Reshaping a minibinder against Sb8

The surface of Sb8 that this binder covers is mostly helical: a patch of leucine, methionine and aromatic side chains, bordered by polar and charged ones. Our 67-residue minibinder lays two helices across it.

The target sequence is: MPFPTLELLRQQCRIDSDNHTEDDLLDNYARAAIKRVENYLNRRLYEQAVPEGDPDGLLATDDVTLAIMLAVGYWYENREAQTLPTGFKALLEPYRFIPL

The starting binder is: SSEDEAIAFLKFMIEKLKELAKIVKKEIKDSGGDDDEAKKVYKYLMRQYKWKSPKYKKDLKKFKKKS

This is the structural model for those sequences.
């Protein structure tokens, strides 16, 4: 599953599809969510293919995409929040890279 | 198809929202009700579930009519 589109993020936040006035905010939240997920997983996320130079990378799955969407929606409703919402780690735990 | 993929992802989201809500509710119980952040997340997850569930049923019904 690719990273969420702006249209999908607008739907997640219940913003009308023709209302583009908050697209920069949604983009910033999506990039922050991706970074928080990458930090939790200890892996870089990729939309299409994991490059040979980063064998520990993770191709984004539906669980990851959902975690990004839910985080963006949560931060949109709770502008003071700065971390991945509690419990969202359950979606991500199977994908964590744990070094030997 | 694009519609088929969107409906499948919506079903997936609904199932995972229920699962996450149960996890967060357990965290609230384990904290004795003192975890205000977990309460906010639980309310958010339940609102998402209540919004998405009827949308899924409606979209699925429309898709099946086109078949």
């Amino acid at each position: 599953m690719p990273f969420p589109t702006l249209e999908l993020l607008r739907q997640q936040c219940r913003i009308d599809s023709d209302n583009h006035t908050e697209d920069d905010l949604l983009d910033n939240y999506a990039r922050a969510a991706i970074k928080r997920v990458e930090n939790y997983l200890n892996r870089r996320l990729y939309e299409q293919a994991v490059p040979e130079g980063d064998p520990d990378g993770l191709l984004a799955t539906d669980d990851v995409t959902l975690a990004i969407m839910l985080a963006v929606g949560y931060w949109y409703e709770n502008r003071e929040a700065q971390t991945l919402p509690t419990g969202f780690k359950a979606l991500l735990e199977p994908y964590r890279f744990i070094p030997l | 198809s694009s519609e088929d993929e969107a409906i499948a992802f919506l079903k997936f989201m609904i199932e995972k929202l229920k699962e996450l809500a149960k996890i967060v509710k357990k965290e609230i119980k384990d904290s004795g009700g003192d975890d205000d952040e977990a309460k906010k997340v639980y309310k958010y997850l339940m609102r998402q579930y209540k919004w998405k569930s009827p949308k899924y049923k409606k979209d699925l019904k429309k898709f099946k009519k086109k078949s």

Every structure and effect here is computed rather than measured, with outcomes drawn from comparing predicted interfaces. Each round mutates the best design so far, which we call the incumbent.

1. Do E27G, K40I and K52T make this binder stickier? At the outset, its E27 hydrogen-bonds to target T86, its K40 touches target Y74 and forms a salt bridge with E80, and its K52 hydrogen-bonds to target Q12. No, it is predicted to be less sticky. I40 still meets Y74, but the polar links vanish, and binder L20 and V41 lose touch with target F88 and T86, respectively. Those losses probably matter, though we cannot blame any one mutation.

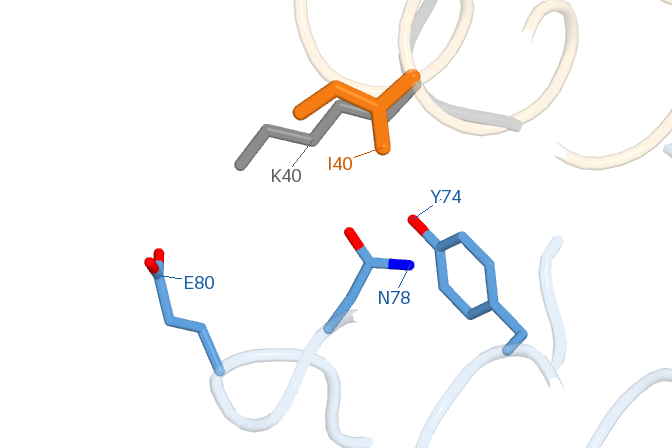
Binder mutation K40I beside target Y74, N78 and E80, with the old side chain gray, the new one orange and target residues blue. The close-ups each come from a single predicted structure, whose polar contacts are dashed; the text goes by what most predictions agree on, which may be fewer bonds.

2. Binder L17 rests against target L70; does L17I improve binding? Yes, predicted binding improves, and this becomes the incumbent. I17 still touches L70, while binder Y44 gains contact with target F88, binder L20 leaves F88, and binder K40 eases away from target Y74. Isoleucine branches closer to the backbone than leucine, so it may adjust how the helices settle on the hydrophobic patch.

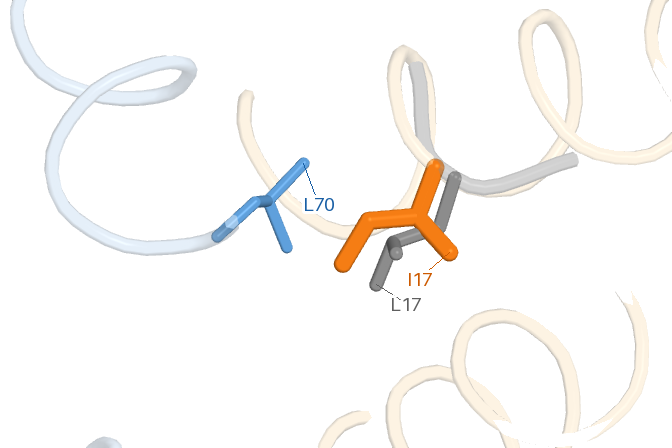
Binder mutation L17I beside target L70.

3. With V24T, W51D and K52P, would the binder hold on more firmly? Its V24 grazes target G87, its W51 lies against target Q11 and R14, and its K52 hydrogen-bonds to target Q12. No, the modelled hold is far less firm. T24 still grazes G87, D51 makes a backbone hydrogen bond to R14, and P52 loses the Q12 bond. The salt bridge from binder K16 to target D63 also goes. Proline is a natural suspect, since it lacks the amide hydrogen a helix relies on.

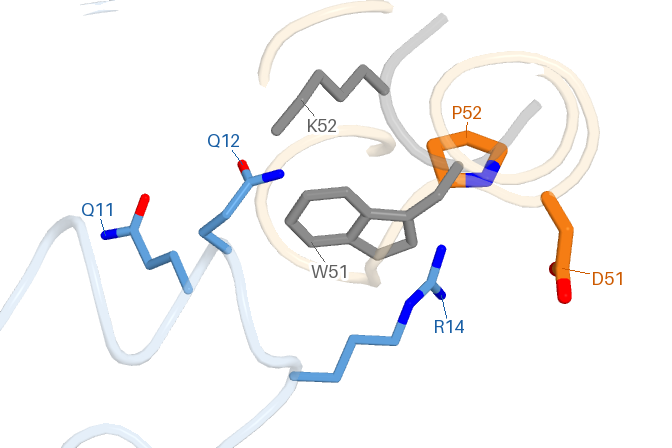
Binder mutations W51D and K52P near target Q11, Q12 and R14.

4. Do V24T and W51D weaken or strengthen binding when joined by Y44F instead? Binder Y44 nestles among target L70, G73, Y74, E77 and F88, hydrogen-bonding to Q12 and the backbone of L70 and Y74. Neither: predicted binding is steady, and the incumbent stays. F44 keeps the ring contacts without the hydrogen bonds, and D51 forms a salt bridge with target R14, perhaps making up for the lost tryptophan. This points further toward proline as the trouble in round 3.

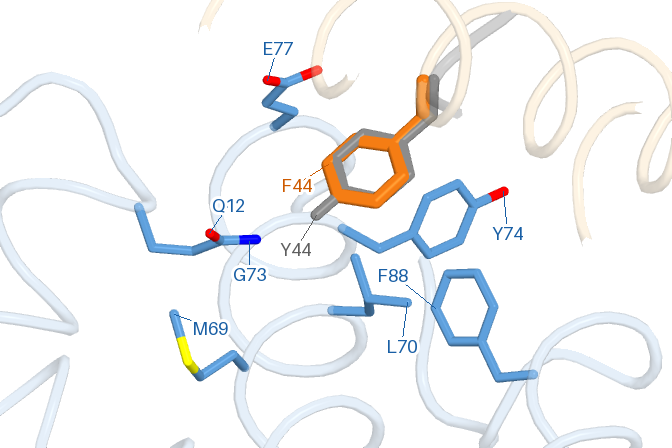
Binder mutation Y44F among target Q12, L70, G73, Y74, E77 and F88.

5. Do K16R, V41L and L45M make the binder stickier? Its K16 pairs with target D63 and lies along L66 and L91, its V41 touches target Y74 and P85, and its L45 meets target F88. No, it is computed to be about equally sticky, so none is kept. R16 and M45 reproduce the old contacts, while L41 also reaches target G87 and F88. These swaps preserve charge or hydrophobic character, which may be why so little changes.

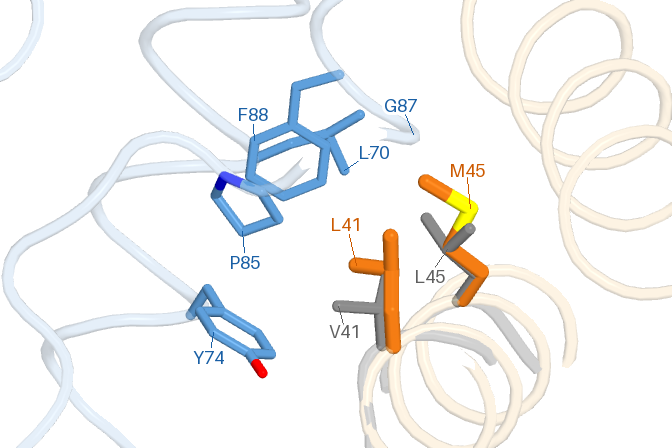
Binder mutations V41L and L45M near target L70, Y74, P85, G87 and F88.

6. Does binding improve with I17L, E27Q and Y44K? Binder I17 touches target L70, binder E27 skims target T86 and G87, and binder Y44 fills the site around target G73. No, predicted binding declines sharply. The binder can no longer be placed reliably, so we have no new contacts to read. Trading a well-enclosed ring for a flexible, charged chain is a plausible cause, but this round also undoes the helpful mutation at position 17.

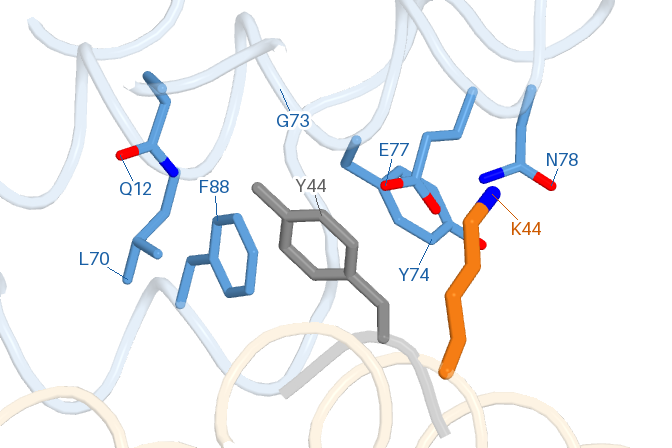
Binder mutation Y44K, laid onto the incumbent's pose, among target L70, G73, Y74, E77 and F88.

7. Would the binder grip more firmly with M13Q, K40A and Y44F? Its M13 contacts target L66 and M69, its K40 only brushes target Y74 and N78, and its Y44 supplies both ring contacts and hydrogen bonds. Yes, the predicted grip is firmer, and all three pass into the new incumbent. Q13 retains only L66, A40 brushes Y74, and F44 keeps the ring contacts alone. Nothing in these contacts explains the gain, and this round cannot apportion the credit.

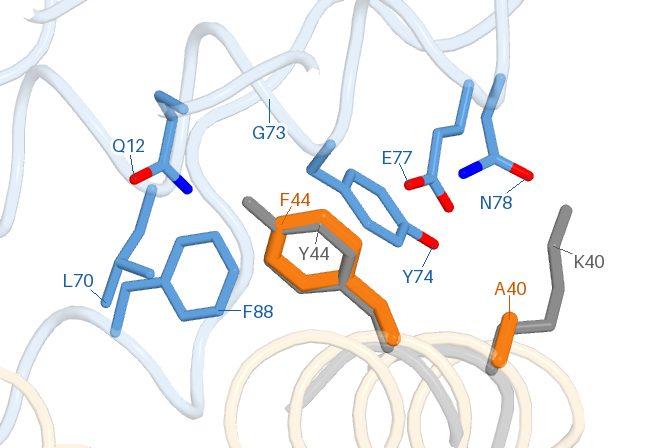
Binder mutations Y44F and K40A near target L70, G73, Y74, E77, N78 and F88.

8. Binder E27 makes only glancing contact with target T86; does E27D weaken or strengthen binding? Neither, as modelled binding holds steady, and we keep the incumbent. Aspartate carries the same charge on a shorter chain and finds no lasting partner on the target. There was probably little to lose at this edge of the interface.

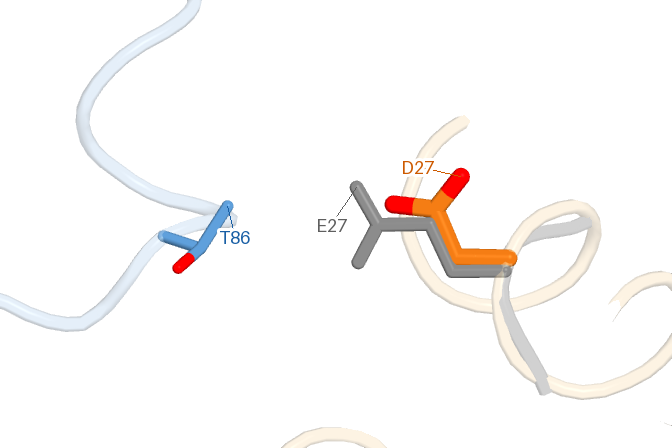
Binder mutation E27D near target T86.

9. Binder Q13 leans on target L66; does Q13L make the binder stickier? No, it is predicted to be far less sticky, and no dependable bound arrangement emerges. Hydrophobicity alone is a poor explanation, because methionine sits here in earlier incumbents. Perhaps leucine's fork, nearer the backbone, fits badly where the slimmer glutamine and methionine can lie, but we have no contacts to confirm it.

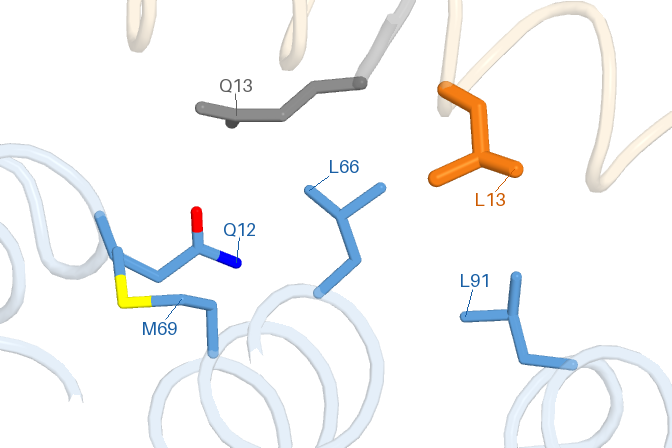
Binder mutation Q13L near target Q12, L66, M69 and L91.

10. Binder L45 sits against target F88; does L45W improve on the incumbent? No, computed binding declines steeply. W45 touches target L70 and gives up F88. Since leucine and methionine are both accommodated here, the likely problem is size: a broad, rigid indole may be unable to occupy the same space without disturbing its neighbors.

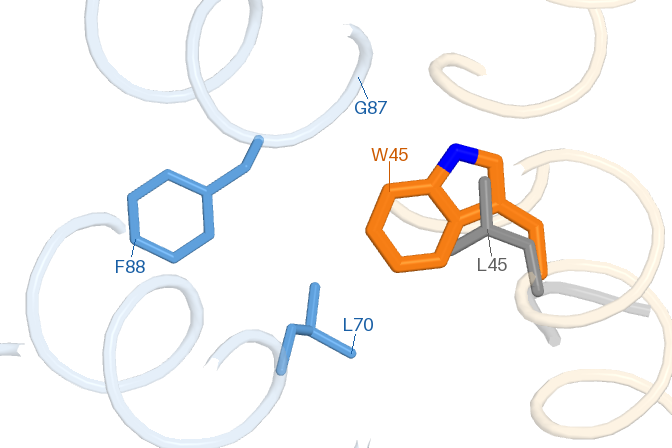
Binder mutation L45W beside target L70, G87 and F88.

11. Binder K16 now stretches along target L66 and L91; would K16N give a firmer hold? No, the expected hold is about as firm as before, and lysine stays. The shorter, neutral asparagine touches the same leucines, which suggests that this incumbent does not depend on a positive charge here.

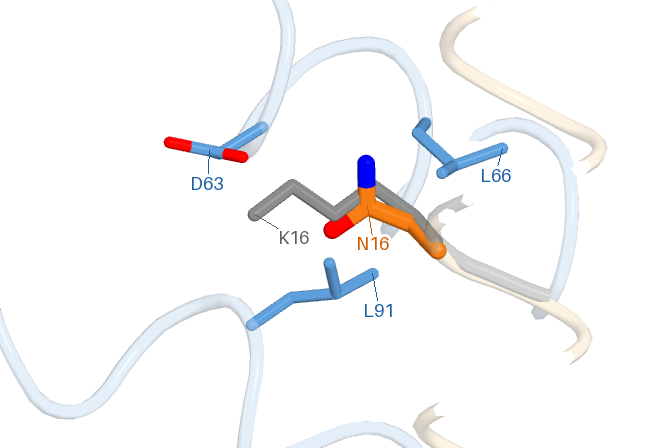
Binder mutation K16N near target D63, L66 and L91.

12. Do L20V, A21I and D34K weaken or strengthen binding? Binder L20 touches target L91, whereas binder A21 and the loop residue D34 have no persistent target contact. Neither: predicted binding is level, and the incumbent stands. V20 touches target G87 as well as L91, and binder L45 picks up target L70. I21 and K34 remain out of contact, which may be why even a charge reversal passes quietly.

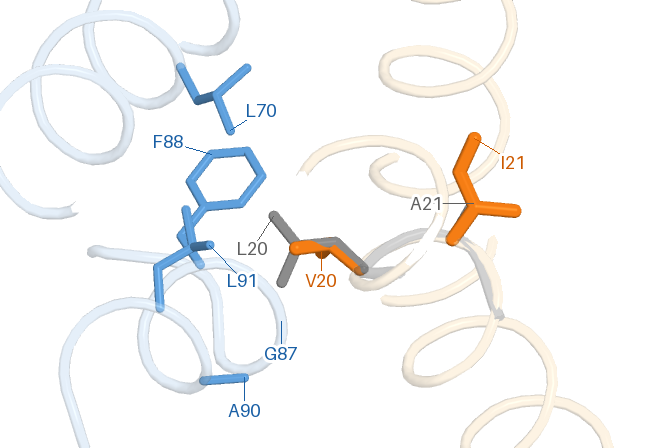
Binder mutations L20V and A21I with target L70, G87, F88, A90 and L91.

13. Binder F44 is surrounded by target L70, G73, Y74, E77 and F88; does F44V make the binder stickier? No, it is modelled as less sticky. V44 reaches only Y74, and new contacts from binder A40, L45 and Q48 do not make up the difference. Target G73 has no side chain, so it probably leaves a hollow that a ring can fill and valine cannot.

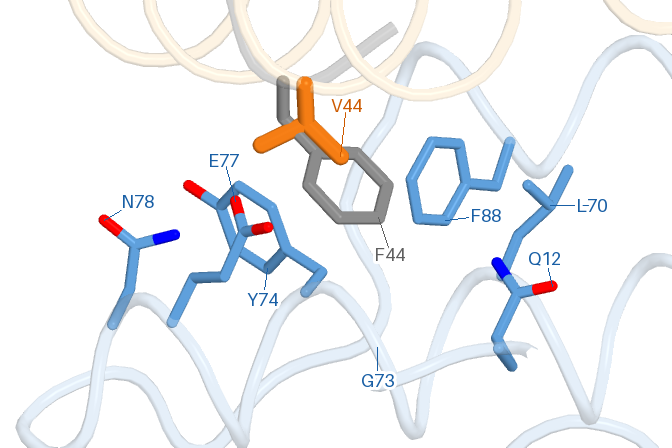
Binder mutation F44V among target L70, G73, Y74, E77 and F88.

14. Starting from that same well-surrounded phenylalanine, does F44Y improve binding? No, predicted binding is on a par, so F44 remains. Tyrosine keeps the ring contacts and restores hydrogen bonds to target Q12 and the backbone of L70 and Y74. Those bonds may only repay the cost of taking a hydroxyl out of water. The tie also suggests that the gain in round 7 owes more to M13Q, K40A or both.

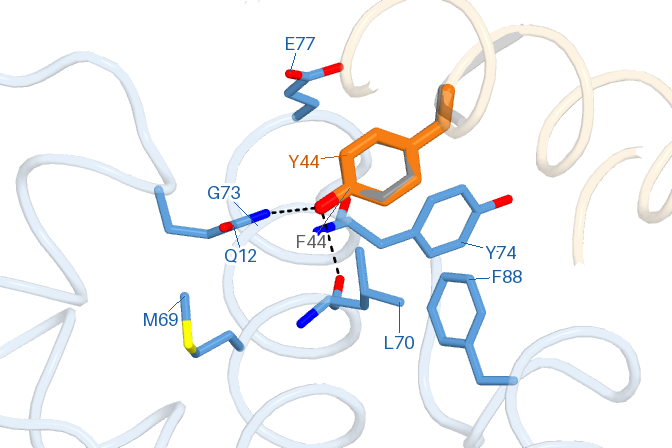
Binder mutation F44Y among target Q12, L70, G73, Y74, E77 and F88.

15. Would the binder hold more firmly if F44Y came with R47K and K55R? Its F44 lies over target G73, its R47 forms a salt bridge with target E77, and its K55 just reaches target Q11. No, the computed hold is about the same, and the incumbent is unchanged. Y44 regains its hydrogen bonds, K47 preserves the bridge, and R55 stays marginal. Either positive side chain seems able to partner E77.

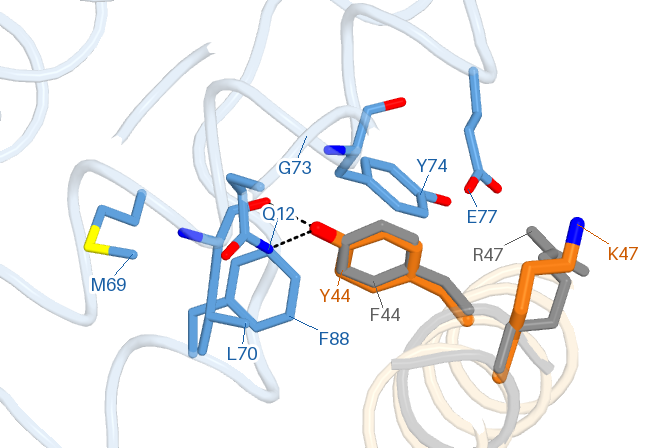
Binder mutations F44Y and R47K near target Q12, L70, Y74, E77 and F88.

16. Binder Q48 hydrogen-bonds to target Q12; does Q48K weaken or strengthen binding? It greatly weakens predicted binding, leaving the binder's position on the target uncertain. Glutamine's neutral amide can both donate and accept hydrogen bonds, whereas lysine only donates and brings a charge that is costly to bury. That mismatch is a reasonable guess, though there are no trustworthy contacts to test it against.

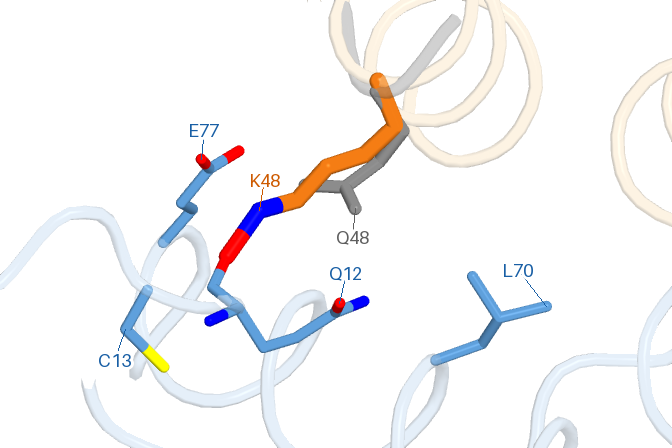
Binder mutation Q48K near target Q12, C13, L70 and E77.

The best design overall is the incumbent from round 7. It carries L17I, M13Q, K40A and Y44F, and is predicted to bind better than the start, with a confidently modelled interface.

Its sequence is: SSEDEAIAFLKFQIEKIKELAKIVKKEIKDSGGDDDEAKAVYKFLMRQYKWKSPKYKKDLKKFKKKS

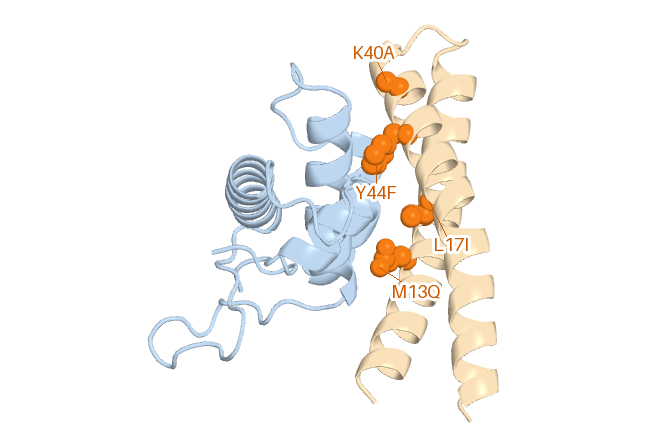
The whole final complex, with Sb8 pale blue, the binder pale orange and side chains that differ from the start as orange spheres.

So what does Sb8 want from a binder? On the binder's first helix, the predictions favor isoleucine over leucine at 17, against target L70, and glutamine over leucine at 13, against target L66. Binder F9 and F12 cover the region around target D62, though no round tests them. Binder positions 16 and 20, beside target L91, are more forgiving, accepting asparagine and valine, respectively.

On the second helix, the predictions favor an aromatic ring at 44, either phenylalanine or tyrosine, spanning target L70, G73, Y74, E77 and F88. Beside it belong moderately sized hydrophobic side chains at binder 41 and 45, and glutamine at 48 facing target Q12. Arginine or lysine at 47 can pair with target E77, while binder W51 and K52 cover the rim at target R14 and Q12.

The binder residues to avoid, by these predictions, are leucine at 13, valine at 44, tryptophan at 45 and lysine at 48. Lysine at 44 and proline at 52 are also suspect, although each appears only alongside other mutations. Throughout, side chains that fit the available space seem to count for more than added contacts.